Client: The target is Caenorhabditis anti-silencing function protein 1: MASRVNIVRVEHLDNPAMFNDKFKLEITFEVFEHLPHDLEWELVYVGSGTSREYDQVLDSALVGPIPEGRHKFVFDADHPNIAKIPTDDIVGVSVLLLRCKYNEQEFINMGWFVANEYTDEELKENPPAQPQVDKVGGNGLYELERSGNQERDLNSLAK

My starting design is a 64-residue minibinder: NEEEEQEEFLERMVEILREVMEETGDPKLILKVMPLMKKIFQLFFGIDDEDFDVVAELTKRLKQ

Folding the sequences together gives this model.
Amino acid sequence: MASRVNIVRVEHLDNPAMFNDKFKLEITFEVFEHLPHDLEWELVYVGSGTSREYDQVLDSALVGPIPEGRHKFVFDADHPNIAKIPTDDIVGVSVLLLRCKYNEQEFINMGWFVANEYTDEELKENPPAQPQVDKVGGNGLYELERSGNQERDLNSLAK
Amino acid sequence: NEEEEQEEFLERMVEILREVMEETGDPKLILKVMPLMKKIFQLFFGIDDEDFDVVAELTKRLKQ
């Protein structure tokens, strides 16, 4: 079964980085037939696993119409707003999600665990109650991807 | 099919959890990762809390 769109590669540029650095992701994807509508790409930071209210859309991009072939673009997204993250969840583990929609239908879901740690060993051993965010580094680790539902994608193409 | 996708996804999650345990040796980190994994699974597969207990399933597989 063939999908109309396939992600060839997602490369985290400048990984690891400091927490306050921009997120730079290079996305290479392949389109197997001309797409007359835009692909909507969305990058989401999951600030806490405890509630959806802490999810932040860092950037979005409309790319299209897209001819058949390989295409590449770079997200250059701002770091998450730390005021919207629970204090206890700033340092530790978070998630970065990449989503793609076509005709309002989401068909790509990828994610990465992000380890946010102090770079200074003393701060790692004795973390302050108020995080010193300028001393926190982030490292995108462990990719998670759901296989696309290719049958749904084919049905969408038929119309 | 979706059941196969869910199984593969759960296996990947268990693999990640085991690597995190080996790399850090910190079981407290697992407590922070589990809610995130539950949220990701529910988001990717559109599953409610009452339909499937992701945390219990991952915990069970980690003990095997």

Where does it sit?

Consultant: Every structure and outcome here is a computational prediction, not an assay result. Binder helices 1 and 2 lie across the target's strands, covering hydrophobic residues such as V93, V95, F113 and L144. Around these lie the target's Y142, charged residues including D55 and R146, and several loops.

Client: Starting with that design as the reference, is the effect of R12Q on affinity positive, negative, or null?

Consultant: Null, as predicted. In helix 1, R12 hydrogen-bonds to the backbone of target E143. Glutamine bonds to the backbone of target E145 instead and rests against L144, while binder L36 loses target F113. One backbone bond apparently substitutes for another.

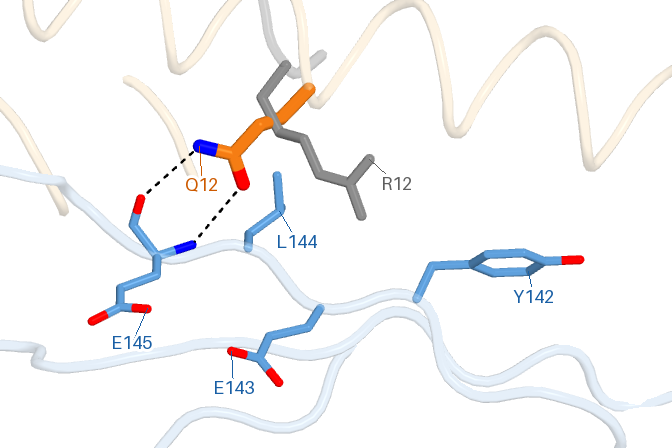
Close-up of R12Q near target Y142, E143, L144 and E145, with the old side chain gray, the new one orange and target residues blue. In every panel, a dashed line is a polar contact in that particular model; some don't hold up in repeat predictions, and the text doesn't count them.

Client: What's L36F likely to do to binding?

Consultant: Likely nothing. L36, in helix 2, sits against target G49, V93, S94, V95 and F113. Phenylalanine keeps these and adds V46 and S48, and binder P35 reaches target T50. There seems to be room for a ring, but no reward for it.

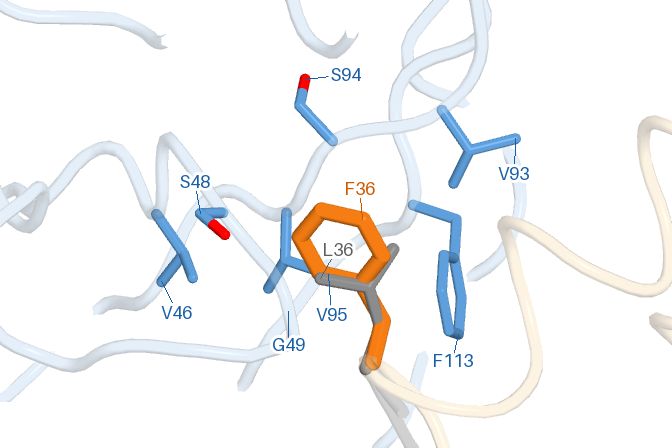
L36F among target V46, S48, G49, V93, S94, V95 and F113.

Client: Does V33Y weaken the interaction?

Consultant: No, the predicted interaction tightens, and this mutant becomes the reference. In helix 2, valine touches target V93 and F113. Tyrosine gives up F113 but both packs against V93 and hydrogen-bonds to its backbone. Binder E19 also gains a hydrogen bond to target Y142, while binder I16, V20 and I40 lose some packing. A larger side chain with a polar tip may suit this edge of the hydrophobic patch.

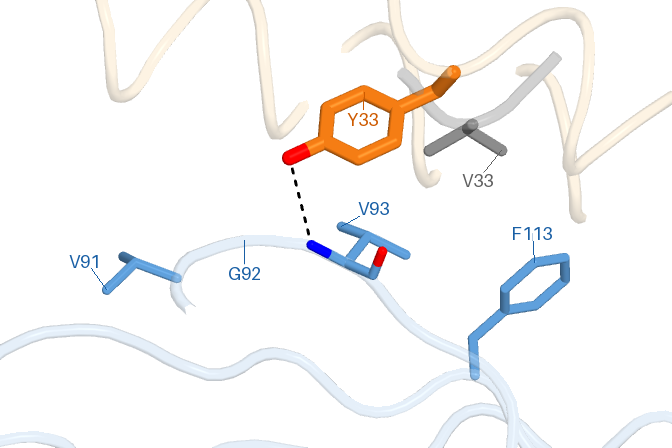
V33Y beside target V91, G92, V93 and F113.

Client: Sort F45K into one of three bins: stronger binder, weaker binder, or no change.

Consultant: Weaker binder, by prediction. F45, in helix 2, lies against target R146, whereas lysine forms a salt bridge with target E145. Binder K32 gains a bond to target V91's backbone, but R146 loses its salt bridge with binder E5 and its backbone bond with binder F44. Loosening the hold on R146 probably costs more than the new pairs return.

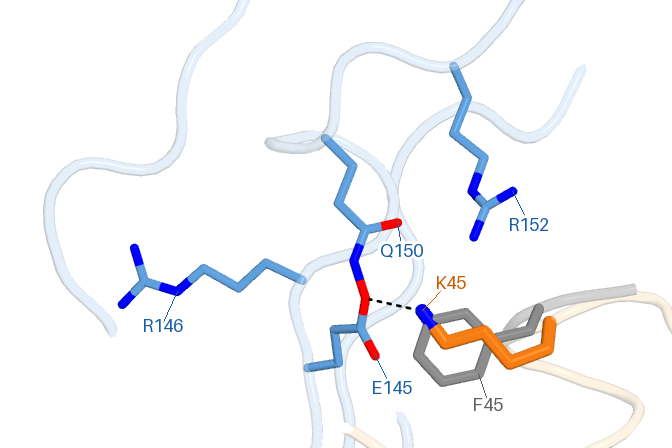
F45K with target E145, R146, Q150 and R152.

Client: I'm worried F44L might wreck binding. Should I be?

Consultant: Yes, binding is predicted to worsen. F44, in helix 2, nestles among target L97, N109, M110, L144 and R146, and makes that backbone bond to R146. Leucine retains only N109 and M110. It is hydrophobic too, but presumably too small to span the site.

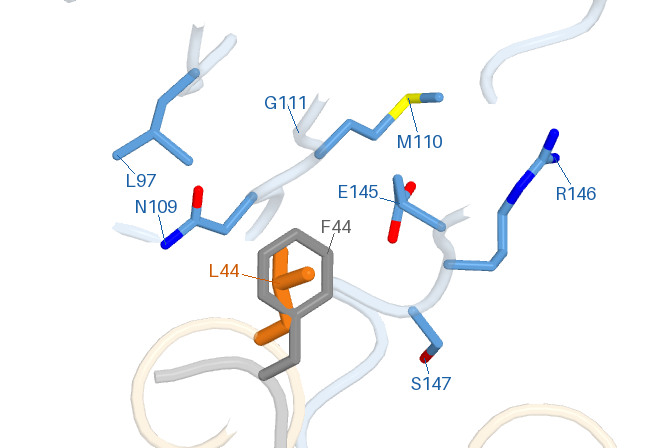
F44L among target L97, N109, M110, G111, E145, R146 and S147.

Client: Choose one label for E19V: beneficial, detrimental, or neutral.

Consultant: Detrimental, and heavily so in the prediction. E19, in helix 1, leans on target Y142 and hydrogen-bonds to it. The mutant has no reliable placement, so I cannot describe new contacts. Valine is shorter, nonpolar and less comfortable in a helix, any of which could matter.

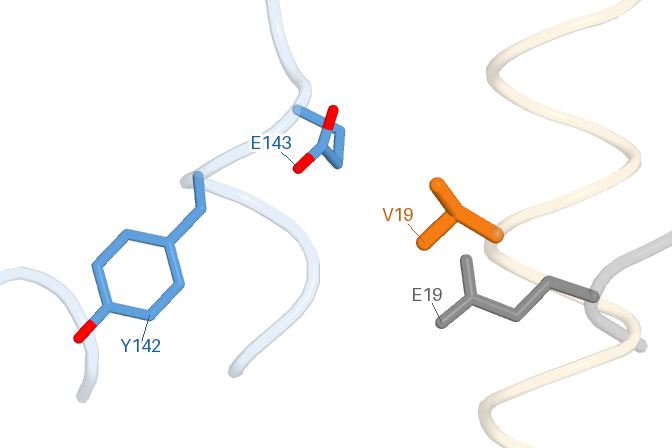
E19V near target Y142 and E143.

Client: Would E2H have a positive, negative, or null effect on affinity?

Consultant: The computed effect is negative. In this reference, E2, at the start of helix 1, forms a salt bridge with target R146. Histidine makes no lasting contact, and binder F45 also comes away from R146. The charge pair plausibly helps position that arginine in this design.

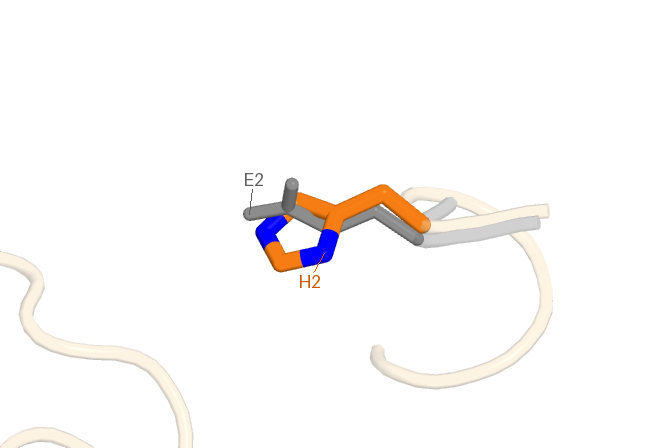
E2H with the old binder laid onto the new pose, and no target residue close enough to draw.

Client: What is F44H likely to do to binding?

Consultant: Likely diminish it sharply. Phenylalanine fills the site lined by target L97, M110 and L144, but with histidine no trustworthy complex emerges. A smaller, polar ring is probably a poor match for those greasy side chains.

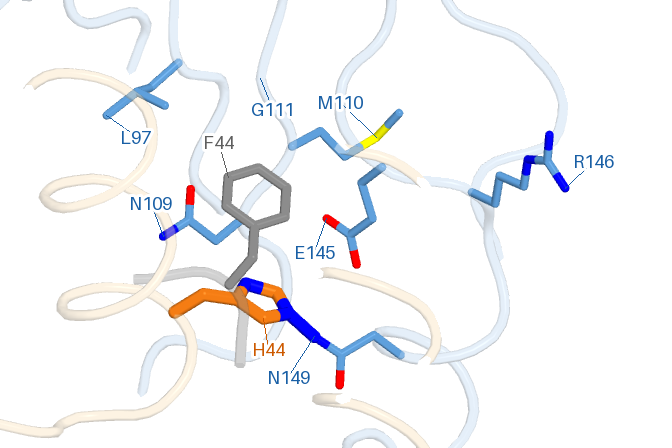
F44H among target L97, N109, M110, G111, E145, R146 and N149.

Client: Does F44V weaken the interaction?

Consultant: Yes, the predicted weakening is large. Phenylalanine's contacts stretch from target L97 to R146, while the valine mutant cannot be placed with any certainty. Valine is smaller even than leucine and fares worse, which suggests that hydrophobicity without reach is insufficient.

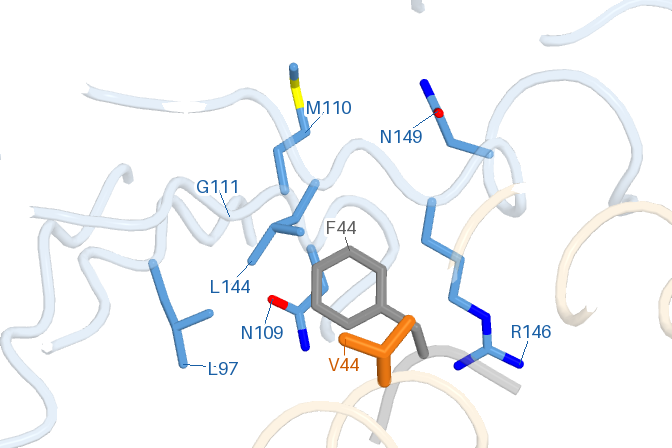
F44V among target L97, N109, M110, G111, L144, R146 and N149.

Client: Which bin for F44W: stronger binder, weaker binder, or no change?

Consultant: A much stronger binder, as modelled, and the new reference, carrying V33Y/F44W. Tryptophan trades target L97 for E145 and keeps N109, M110, L144 and R146, backbone bond included. The broader ring probably fills the site more completely.

Helix 1 adjusts too: binder E5 gains a salt bridge to target R152, E8 bonds to target S147, and M13 replaces F9 against target L144. Binder E19 and Y33 lose their hydrogen bonds, so neither bond looks indispensable.

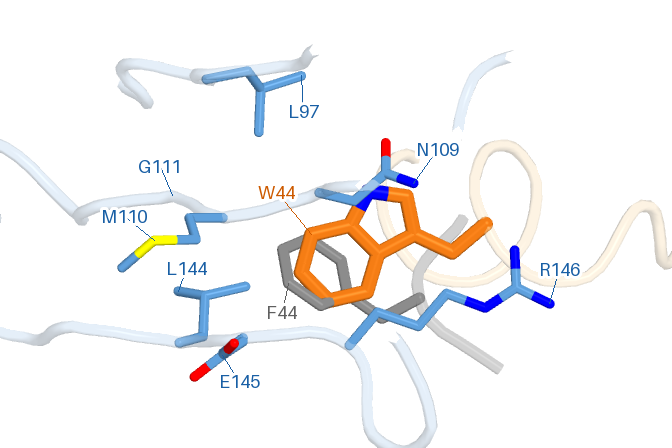
F44W among target L97, N109, M110, G111, L144, E145 and R146.

Client: Should I worry that E5A might wreck binding?

Consultant: No, it is predicted to leave binding alone. E5, in helix 1, pairs with target R146 and R152 and rests on S147, while alanine only grazes S147. However, binder E2 picks up a salt bridge to R146, which may compensate.

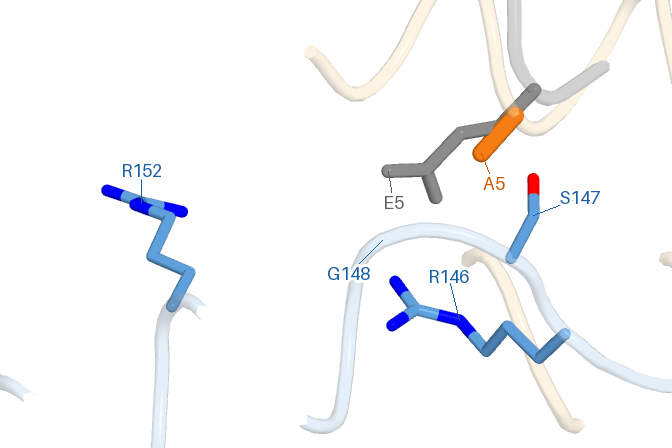
E5A near target R146, S147, G148 and R152.

Client: Is K39Y beneficial, detrimental, or neutral?

Consultant: Detrimental, in the model. K39, in helix 2, runs along target V46, G49 and R52, bonds to the backbones of S48 and S51, and forms a salt bridge with D55. Tyrosine still touches V46 and R52 and hydrogen-bonds to D55, but loses the charge pair and both backbone bonds. Binder Y33 regains its bond, while the recent gains at binder E5, E8 and M13 disappear. This polar spot seems to prefer a flexible, positive side chain.

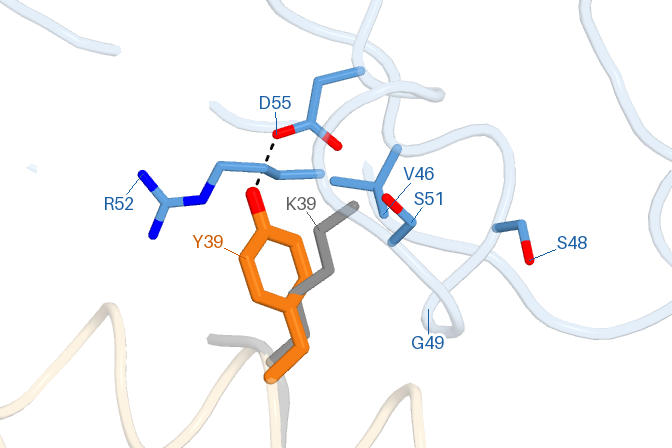
K39Y among target V46, S48, G49, S51, R52 and D55.

Client: And the effect of K32R on affinity: positive, negative, or null?

Consultant: Predicted to be null. K32, in helix 2, hydrogen-bonds to the backbone of target V91. Arginine keeps that, adds a bond to D88's backbone and lies against G92 and V93. Extra bonds at the rim may gain little because water competes for them.

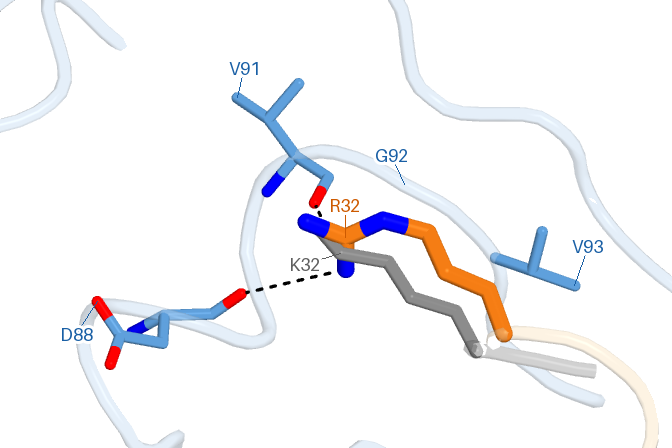
K32R beside target D88, V91, G92 and V93.

Client: What would E8Q do to binding?

Consultant: Likely nothing. At this helix 1 position, glutamate and glutamine both hydrogen-bond to target S147, so the charge appears unnecessary.

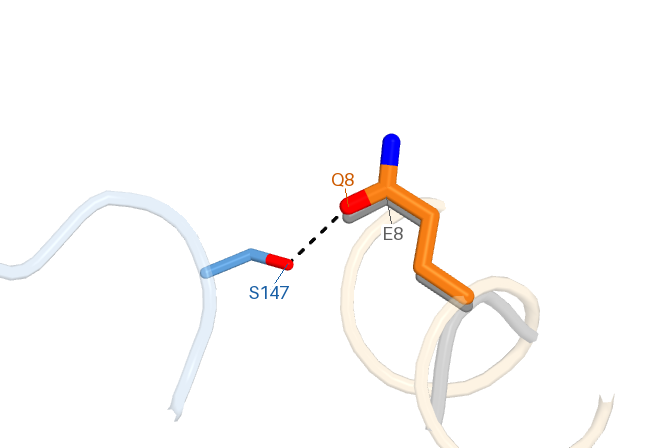
E8Q beside target S147.

Client: Does I16E weaken the interaction?

Consultant: Yes, severely, according to the prediction. I16, in helix 1, sits against the rings of target F113 and Y142. With glutamate, there is no dependable bound structure. Burying a charge against aromatic rings is costly, which probably explains the loss.

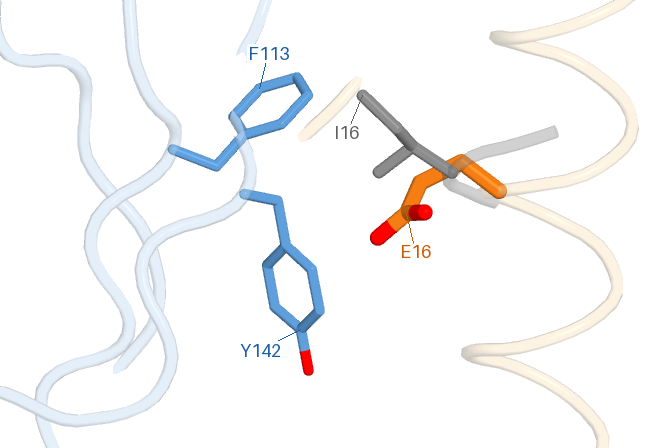
I16E next to target F113 and Y142.

Client: Where would you sort E2F: stronger, weaker, or no change?

Consultant: No change is expected. In the current reference, E2 only brushes target R146, as does phenylalanine; binder L36 adds a contact with target S48. E2H removed a salt bridge from the earlier reference, but here E2 has none to lose, which may explain the difference.

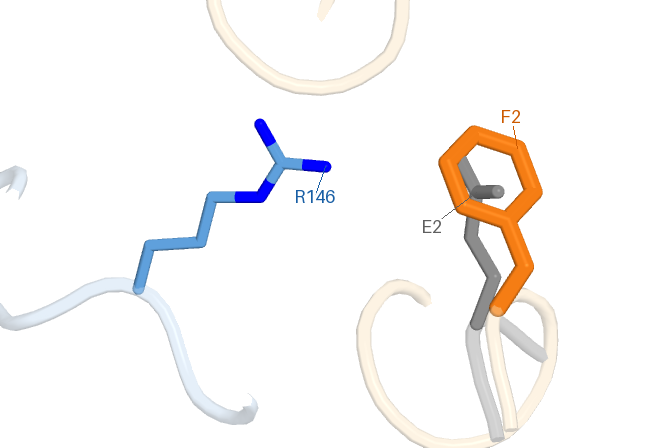
E2F near target R146.

Client: I'm worried Y33V might wreck binding. Should I be?

Consultant: Yes, predicted binding worsens. Both residues touch target V93 and F113, so their contacts alone don't explain it. Elsewhere, binder I40 loses target L144 and binder E23 gains a hydrogen bond to target Y142. Tyrosine thus beats valine in both backgrounds, even without its backbone bond, perhaps through its bulk.

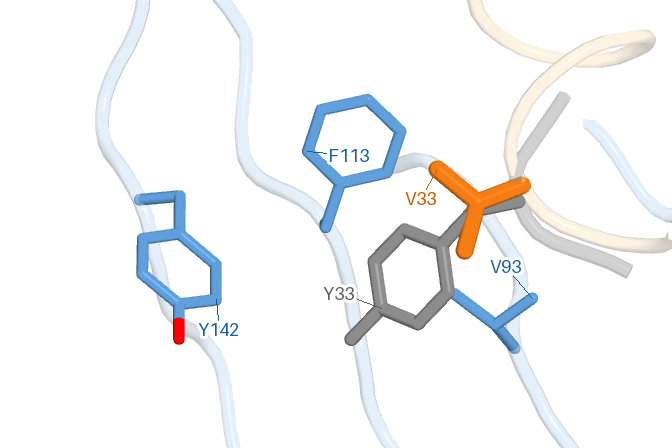
Y33V with target V93, F113 and Y142.

Client: Choose a label for K32H: beneficial, detrimental, or neutral.

Consultant: Neutral, as computed. Histidine gives up lysine's bond to target V91's backbone and only skims V93, while binder E23 bonds to target Y142. Together with K32R, this suggests position 32 is tolerant.

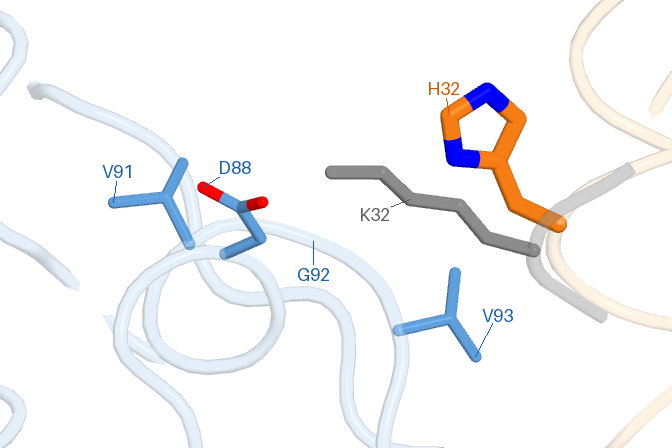
K32H beside target D88, V91, G92 and V93.

Client: Which design comes out best overall?

Consultant: V33Y/F44W, with a confidently modelled interface and predicted binding far better than the start's: NEEEEQEEFLERMVEILREVMEETGDPKLILKYMPLMKKIFQLWFGIDDEDFDVVAELTKRLKQ

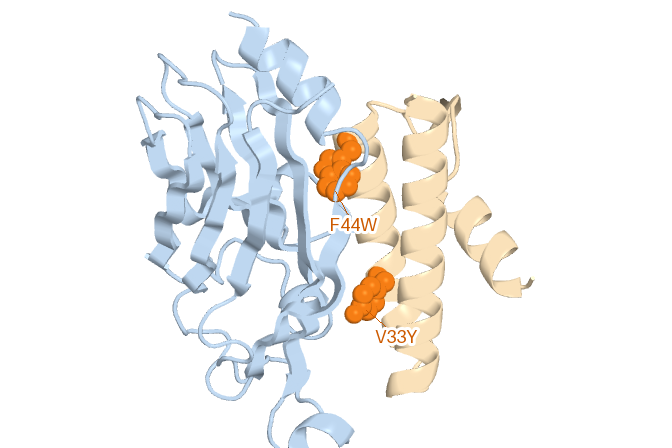
The whole final complex, with the target pale blue, the binder pale orange and side chains that differ from the start as orange spheres.

Client: So what does this target want from a binder?

Consultant: The predictions favor a large aromatic at binder position 44, against target M110, L144 and R146. Tryptophan leads phenylalanine, leucine trails, and histidine and valine fare far worse. They also favor tyrosine over valine at 33, beside target V93, and hydrophobic isoleucine at 16, against target F113 and Y142. Position 36 accepts leucine or phenylalanine. Binder M13, M37 and I40 complete the hydrophobic face, though they are untested.

Around that core, the predictions favor lysine at 39 for target D55 and the neighboring backbone, glutamate over valine at 19 beside target Y142, and phenylalanine at 45 against target R146. An acid at 2 or 5 that pairs with R146 appears useful, while positions 8, 12 and 32 tolerate the polar alternatives tried.

They argue against shrinking 44, burying a charge at 16, replacing the charge at 39 with a ring, or putting lysine at 45. Extra contacts alone, as at 32 and 36, bring no predicted gain.